# Designing a minibinder for a PqqD family peptide chaperone

A tryptophan in a loop, with acidic residues close by, marks one edge of this site on an HPr-rel-A system PqqD family peptide chaperone from Sedimenticola. The binder is a 76-residue minibinder. All structures and binding outcomes here are computed, and none is measured.

Target: MNLNGASLKVSHSAWSLATSGEYHWAQWNDSDEIVLYFTGSGDTFLISYFGYLLLDALKGSPKTAEDLDKLLSASDSIPHDLLPIPKEMIDSHLFHFQKLGLIEL

Starting binder: MAKLEIEIDDKYGIITLRVSRDELEEVYEELKERLENNSGESKRLRELFERAIKVLEKAIPLIEKFEEEEEKEKRR

Predicted starting complex, target first:
Amino acid sequence: MNLNGASLKVSHSAWSLATSGEYHWAQWNDSDEIVLYFTGSGDTFLISYFGYLLLDALKGSPKTAEDLDKLLSASDSIPHDLLPIPKEMIDSHLFHFQKLGLIEL
Amino acid sequence: MAKLEIEIDDKYGIITLRVSRDELEEVYEELKERLENNSGESKRLRELFERAIKVLEKAIPLIEKFEEEEEKEKRR
């Protein structure tokens, strides 16, 4: 069964940070979670550290899910027990961030 | 209660807590009041409220710092 268009686009399309605002992050000690304030919507979010790494990797240029997999897999920031990164883990985060207005194609 | 949205994706542990800037302080105070008044929420719901409070305690100074920097830029 073929996936509907949004899931397939996530796999092959280059993602960018939304241009409608700025991203402000804070992390508290003893937590793997990140507080994010996005000025474009005025919303505050709690996201995973893995989610933060995805958003951080997008700061320089648009990247596909495959690009992100390669970058994060080569990164010193990824715990060894996450490797290999499940493909759906990246796709699910990207789709979720798109729904929140934090990234765009 | 002021608008607070919580979305949990258990598949990969994605947790999203969404509070607009306009509602942020009101939501914070309301959550604290509910926990102090022991209003009969389930254990899971109380845990979510406690987590939300921790997030907002970190977010408020972050946002205030950003707003101060914006105000300084406008006054130059």

Each round makes substitutions in the binder and compares the variant with the incumbent, the best design so far.

## Round 1: Tyr12Leu/Lys58Arg

Loop residue Tyr12 rests on target Glu88 and Met89, and Lys58, in the second helix, on Ala26, Trp28 and Val35. What do leucine and arginine do?

Result: The predicted effect is negative, and the binder finds no reliable placement. Either substitution could be responsible.

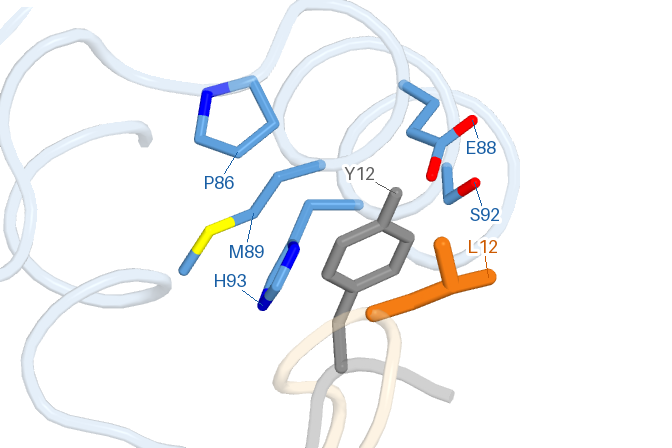
Tyr12Leu near target Glu88, Met89 and Ser92, with the old side chain gray, the new one orange and target residues blue. In every panel, a dashed line is a polar contact in that particular model; the discussion ignores those that don't recur across predictions.

## Round 2: Ser20Ala

Ser20, in the second strand, only grazes target Gly42 and Asp43. Does its hydroxyl matter?

Result: Predicted affinity falls, with no dependable binding position. Such faint contacts do not explain the loss.

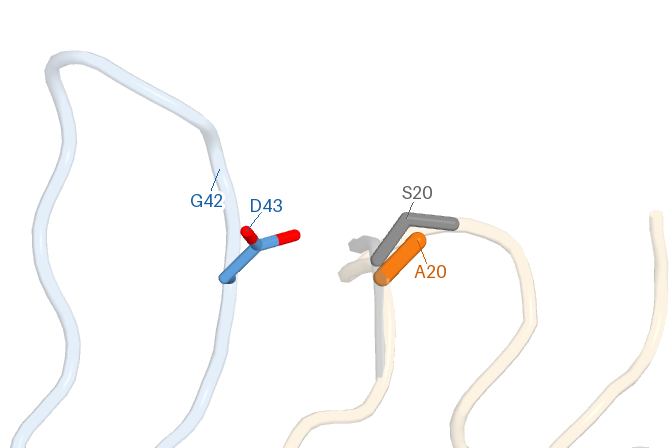
Ser20Ala beside target Gly42 and Asp43.

## Round 3: Val55Phe/Leu62Phe/Ile63Met

Along the second helix, Val55 meets target Trp28, Val35 and Leu46, Leu62 meets His24 and Trp25, and Ile63 meets Tyr37. How do larger or longer side chains fare?

Result: The modelled interface improves, and all three are carried forward. Phe55 covers target Val35, Thr44, Phe45 and Leu46, Phe62 adds Ala26, Trp28 and Val35, and Met63 adds Thr44. Together they probably bury more of the target's largely hydrophobic sheet.

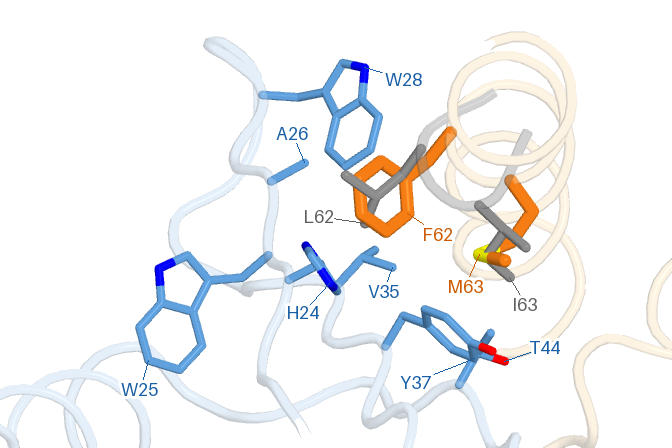
Leu62Phe and Ile63Met against target His24, Trp25, Val35, Tyr37 and Thr44.

## Round 4: Glu7Arg/Thr16Tyr/Leu17His

In the binder's strands, Glu7 touches target His96 and forms a salt bridge with Lys99, Thr16 hydrogen-bonds to His96, and Leu17 contacts Leu46 and pairs with its backbone. What follows from a charge reversal and two rings?

Result: By the model, the variant is far less likely to bind, and its placement is uncertain. Crowding at 16 or a polar ring beside target Leu46 might contribute, but neither is isolated.

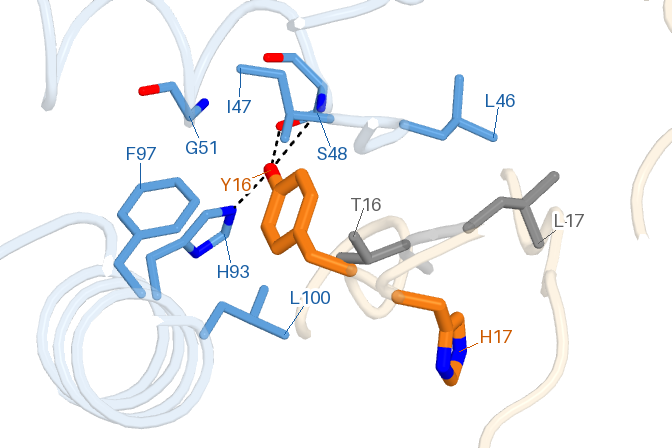
Thr16Tyr and Leu17His near target Leu46, Ile47, Phe97 and Leu100.

## Round 5: Thr16His/Leu17Ala

Thr16 bonds to target His96, while Leu17 leans on Leu46. What if the first grows and the second shrinks?

Result: The pair is computed to be unfavorable. His16 reaches target Ile47, His96, Phe97 and Leu100 but lacks the hydrogen bond, and Ala17 keeps only the backbone pairing. A polar ring in greasy surroundings and the lost packing on Leu46 are both plausible costs.

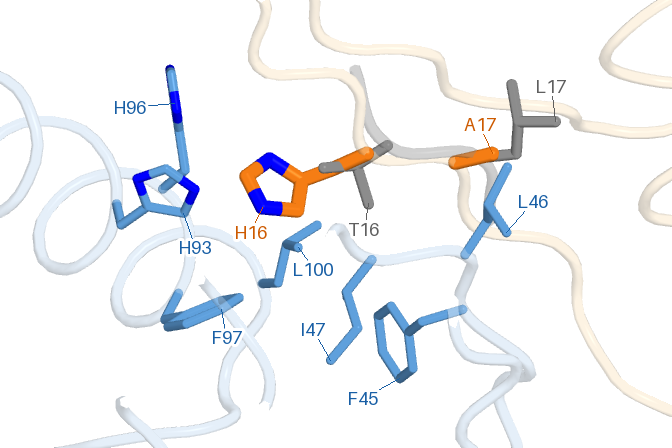
Thr16His and Leu17Ala near target Leu46, Ile47, His96, Phe97 and Leu100.

## Round 6: Phe62His

Phe62 lies over target His24, Trp25, Ala26, Trp28 and Val35. Can histidine stand in?

Result: Predicted affinity falls sharply, and no convincing complex forms. The smaller, polar ring probably covers this hydrophobic patch poorly and is costly to shield from water.

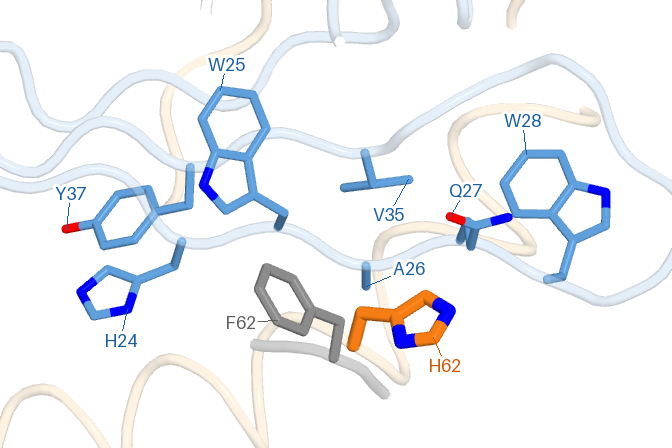
Phe62His among target His24, Trp25, Ala26, Trp28 and Val35.

## Round 7: Glu7Asp/Leu17Tyr/Phe62Trp

Glu7 engages target His96 and Lys99, Leu17 sits on Leu46, and Phe62 occupies the patch around Trp25. How do a shorter acid and two large rings compare?

Result: The predicted effect is neutral, so the incumbent stays. Asp7 and Tyr17 keep the old contacts, while Trp62 also reaches target Leu36 and Tyr37. There appears to be room for a larger ring, without an evident reward.

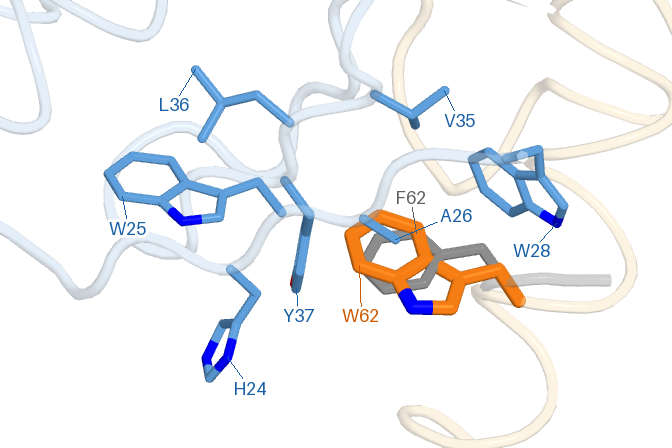
Phe62Trp near target Trp25, Val35, Leu36 and Tyr37.

## Round 8: Thr16Ile

Thr16 touches and hydrogen-bonds to target His96. What happens when the side chain stays branched but loses its hydroxyl?

Result: Predicted affinity rises, and Ile16 joins the incumbent. It nestles against target Phe97 and Leu100, while binder Glu7 takes up a hydrogen bond to His96. This pocket seems to prefer hydrocarbon to a polar group.

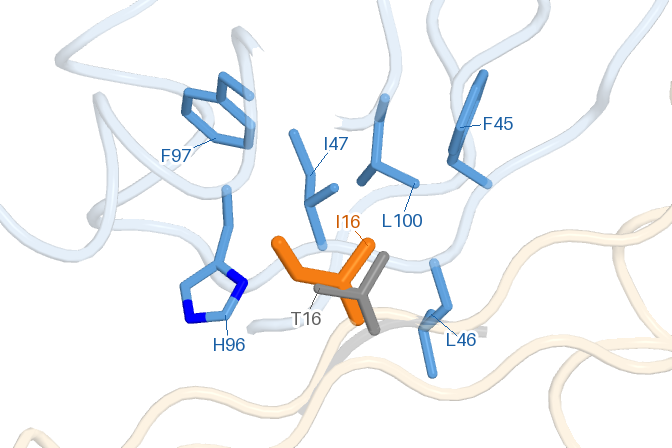
Thr16Ile near target His96, Phe97 and Leu100.

## Round 9: Met1Ser/Arg18Lys/Phe66Tyr

Met1 has no lasting target contact. Strand residue Arg18 pairs with target Asp43, lies on Phe45 and Leu100, and hydrogen-bonds to the Leu100 backbone. Phe66, in the second helix, touches His24 and Tyr37. What do these three substitutions do?

Result: The modelled interface deteriorates. Lys18 keeps target Asp43 and Phe45 but loses Leu100, Tyr66 keeps its neighbors, and Ser1 stays out of the interface. The contacts do not establish which change is costly.

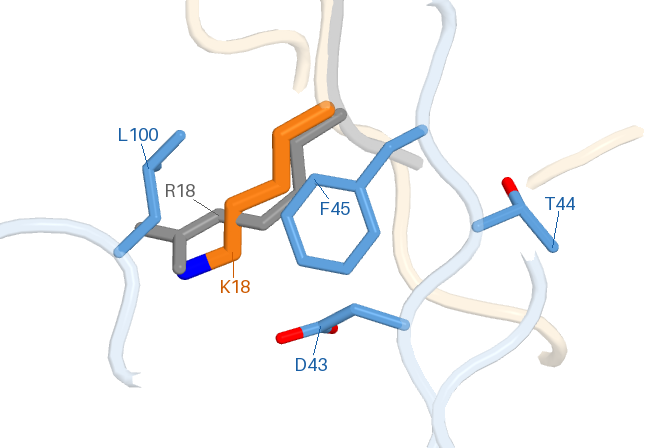
Arg18Lys beside target Asp43, Phe45 and Leu100.

## Round 10: Tyr12Leu

Tyr12 now touches target Glu88, Met89 and Ser92. How does leucine fare alone?

Result: Predicted affinity holds about level, and Tyr12 stays. Leu12 retains only target Glu88, and binder Glu7 loses its salt bridge, but binder Ile15 gains backbone pairing with target Ser48. The ring looks dispensable in this design.

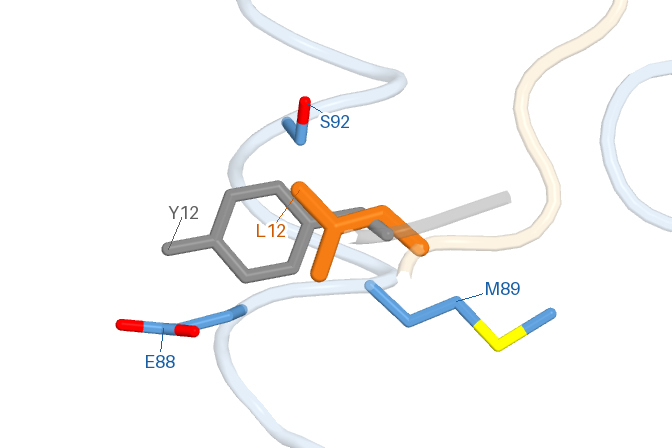
Tyr12Leu beside target Glu88, Met89 and Ser92.

## Round 11: Arg51Asp/Lys58Arg/Met63Phe

In the second helix, Arg51 pairs with target Glu33, Lys58 now pairs with Asp30 and leans on Trp28, and Met63 touches Tyr37 and Thr44. What do an acid, an arginine and a ring bring?

Result: The predicted effect is strongly negative, with no trustworthy placement. Repulsion between Asp51 and target Glu33 is a likely contributor, though the other changes may matter too.

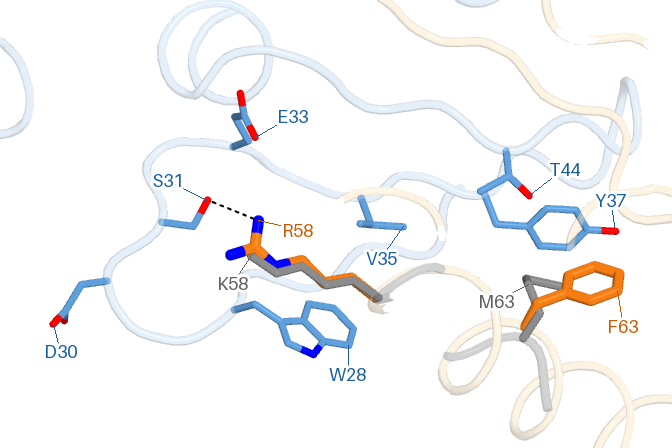
Lys58Arg and Met63Phe near target Trp28, Asp30, Tyr37 and Thr44.

## Round 12: Tyr12Ile/Ile14Leu/Ser20Ala

Tyr12 contacts target Glu88, Met89 and Ser92, strand residue Ile14 contacts Ser92 and His93, and Ser20 brushes Gly42 and Asp43. How does this aliphatic trio perform?

Result: It is computed to be highly unfavorable, and the binder has no settled position. Ser20Ala is suspect, given round 2, but may not account for the whole loss.

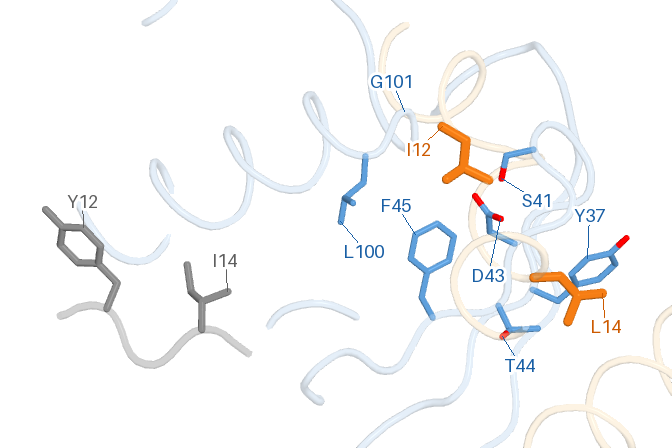
Ile14Leu and Tyr12Ile, overlaid on the earlier design's pose, with target Tyr37, Asp43, Phe45 and Leu100 drawn.

## Round 13: Arg18Leu

Arg18 spans target Phe45 and Leu100 and forms a salt bridge with Asp43. What does a purely hydrophobic side chain do here?

Result: Predicted affinity falls steeply, and the model cannot place the binder with confidence. Leucine offers target Asp43 no partner, which suggests that this position needs a long, positively charged side chain.

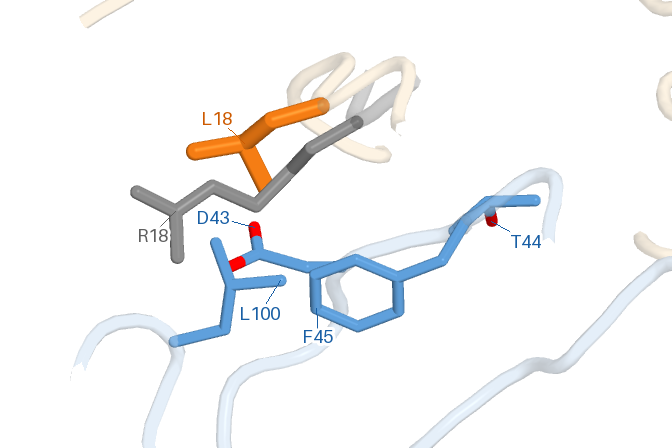
Arg18Leu beside target Asp43, Phe45 and Leu100.

## Round 14: Asp9Asn/Arg51Gln/Lys58Gln

Asp9, in the first strand, hydrogen-bonds to target Ser92, while Arg51 and Lys58 pair with Glu33 and Asp30. Can neutral amides do the same work?

Result: The variant is less likely to bind, by the model. Asn9 keeps its bond, and Gln51 and Gln58 hydrogen-bond to target Glu33 and Trp28, respectively. Both salt bridges vanish, so the acidic loop probably prefers charged partners.

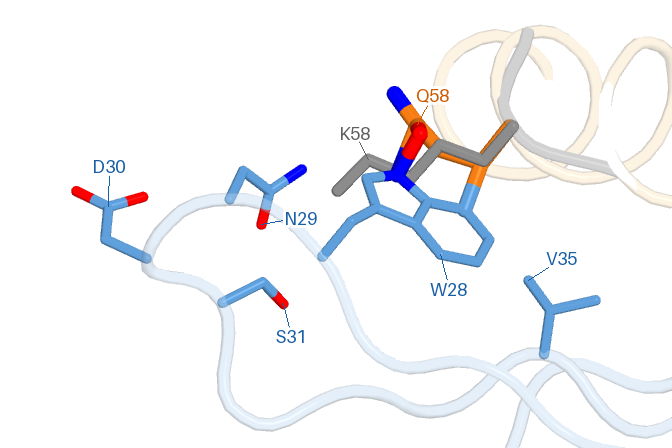
Lys58Gln near target Trp28, Asp30 and Ser31.

## Round 15: Ile14Leu/Arg21Lys/Lys58Arg

Ile14 touches target Ser92 and His93, loop residue Arg21 hydrogen-bonds to Tyr37 and the Gly42 backbone, and Lys58 engages Trp28 and Asp30. What do three conservative swaps do?

Result: The predicted effect is positive, and this becomes the incumbent. Leu14 adds target His96, Lys21 trades the Tyr37 hydrogen bond for packing on Gly42, and Arg58 adds a bond to Ser31. These gains may share the credit. Leu14 and Arg58 also appear in earlier losing variants, so context seems to matter.

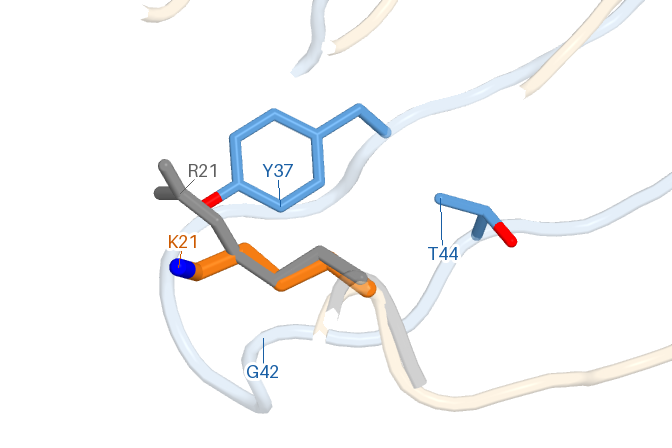
Arg21Lys near target Tyr37, Gly42 and Thr44.

## Round 16: Leu24Asp/Arg58Asn/Phe62His

Binder Leu24, in the first helix, touches target Thr44. Arg58 engages Trp28, Asp30 and Ser31, and Phe62 covers His24, Trp25, Ala26 and Val35. How do smaller or more polar residues fare?

Result: The modelled interface deteriorates badly, leaving no credible arrangement. Phe62His could suffice, as in round 6, so the cost of the others is unknown.

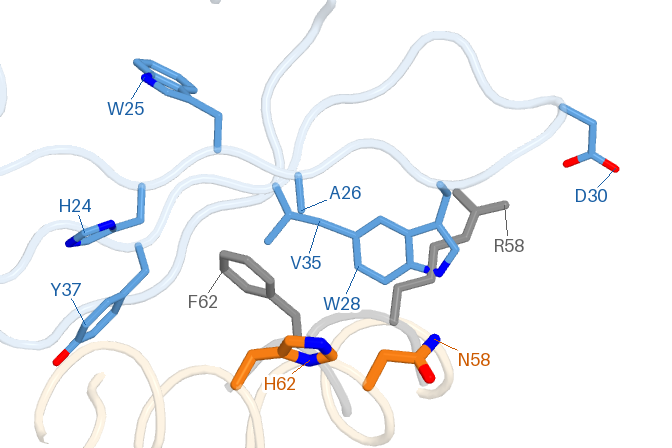
Phe62His and Arg58Asn near target Trp25, Trp28, Asp30 and Val35.

## Round 17: Arg18Lys

Arg18 contacts target Asp43, Phe45 and Leu100. What does lysine do on its own?

Result: Predicted affinity is essentially unchanged, and Arg18 stays. Lys18 loses target Leu100 but keeps Phe45 and the Asp43 salt bridge. Set beside leucine in round 13, this points to charge as the feature that counts.

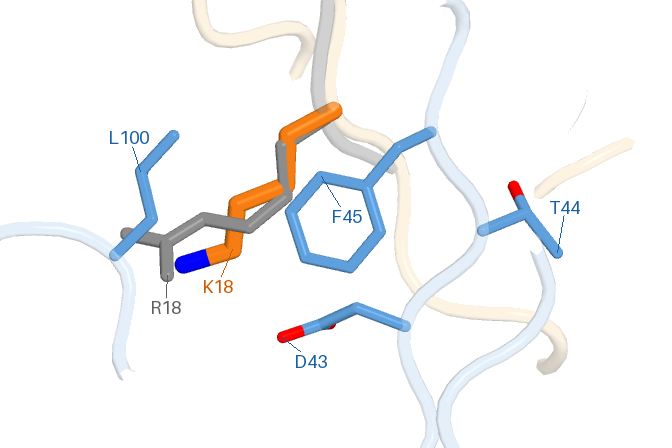
Arg18Lys near target Asp43, Phe45 and Leu100.

## Round 18: Glu7Lys/Met63Val/Phe66Leu

Glu7 bonds to target His96 and Lys99 and touches Leu100. Met63 meets Tyr37 and Thr44, and Phe66 meets His24 and Tyr37. What comes of reversing one charge and trimming two side chains?

Result: The set is computed to be neutral and is not kept. Lys7 retains only target His96, Val63 only Tyr37, and Leu66 both neighbors. These positions seem tolerant, although a new salt bridge between binder Lys54 and target Asp30 may offset losses.

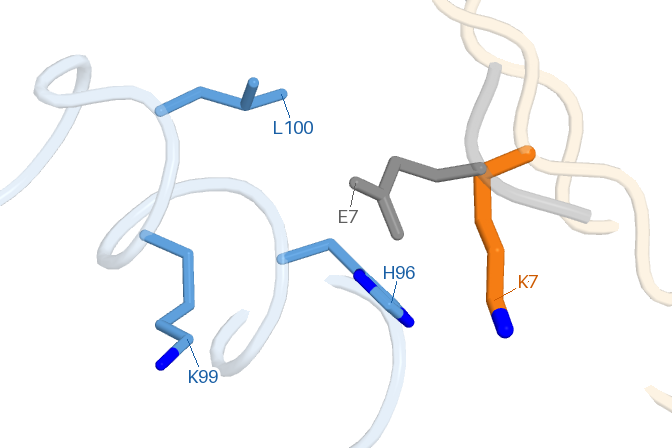
Glu7Lys beside target His96, Lys99 and Leu100.

## Round 19: Glu7Tyr/Phe66Tyr

Glu7 contacts target His96, Lys99 and Leu100, and Phe66 contacts His24 and Tyr37. How do two tyrosines compare?

Result: By the model, the variant is more likely to bind, and both are kept. Tyr7 gives up the salt bridge and hydrogen bond but lies on target His96 and Leu100, while Tyr66 keeps the same partners. Aromatic packing at 7 may help, though this round does not separate the two.

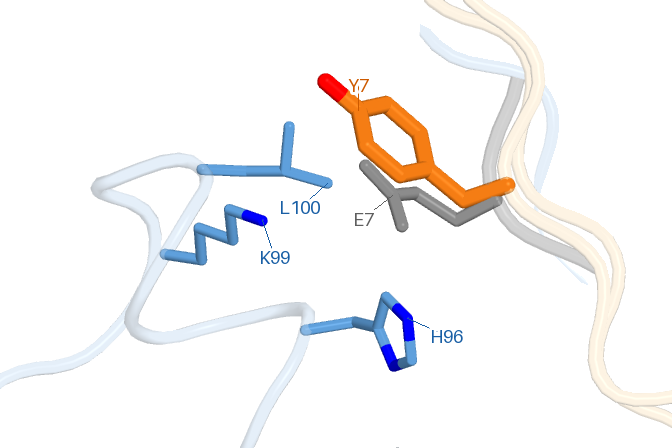
Glu7Tyr beside target His96, Lys99 and Leu100.

## The final design

The round 19 design is the overall best, with a confidently modelled interface and predicted binding far better than the start. It carries Glu7Tyr/Ile14Leu/Thr16Ile/Arg21Lys/Val55Phe/Lys58Arg/Leu62Phe/Ile63Met/Phe66Tyr.

Final binder: MAKLEIYIDDKYGLIILRVSKDELEEVYEELKERLENNSGESKRLRELFERAIKFLERAIPFMEKYEEEEEKEKRR

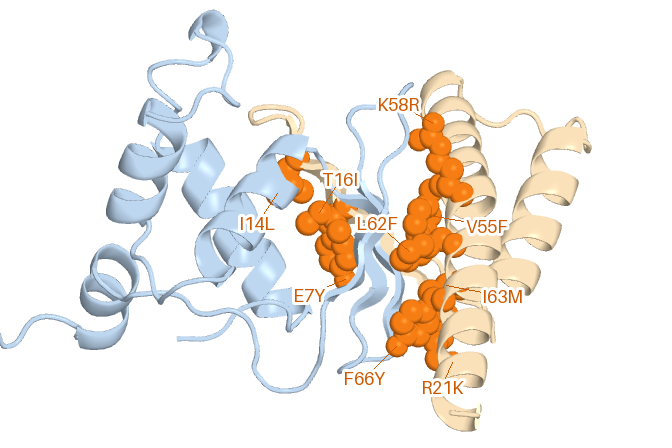
The whole final complex, with the target pale blue, the binder pale orange and side chains that differ from the start as orange spheres.

## What does this target want from a binder?

The predictions favor a binder whose backbone at 17, 19 and 21 pairs with target Leu46, Thr44 and Gly42, with hydrophobic packing on both sides. On one side, Ile16 fits against target Ile47, Phe97 and Leu100, supported by Leu14 and Tyr7 around His96. On the other, Phe55 and a large hydrophobic ring at 62 cover the target's sheet around Val35.

They also favor positive charges facing the target's acids: arginine or lysine at 18 for Asp43 and, on evidence from combined substitutions, basic residues at 51 and 58 for Glu33 and Asp30. Binder positions 7, 12, 63 and 66 appear more flexible.

The predictions argue against histidine at 62, leucine at 18 and alanine at 20 and, less certainly, against an acid at 51 or a polar ring at 16.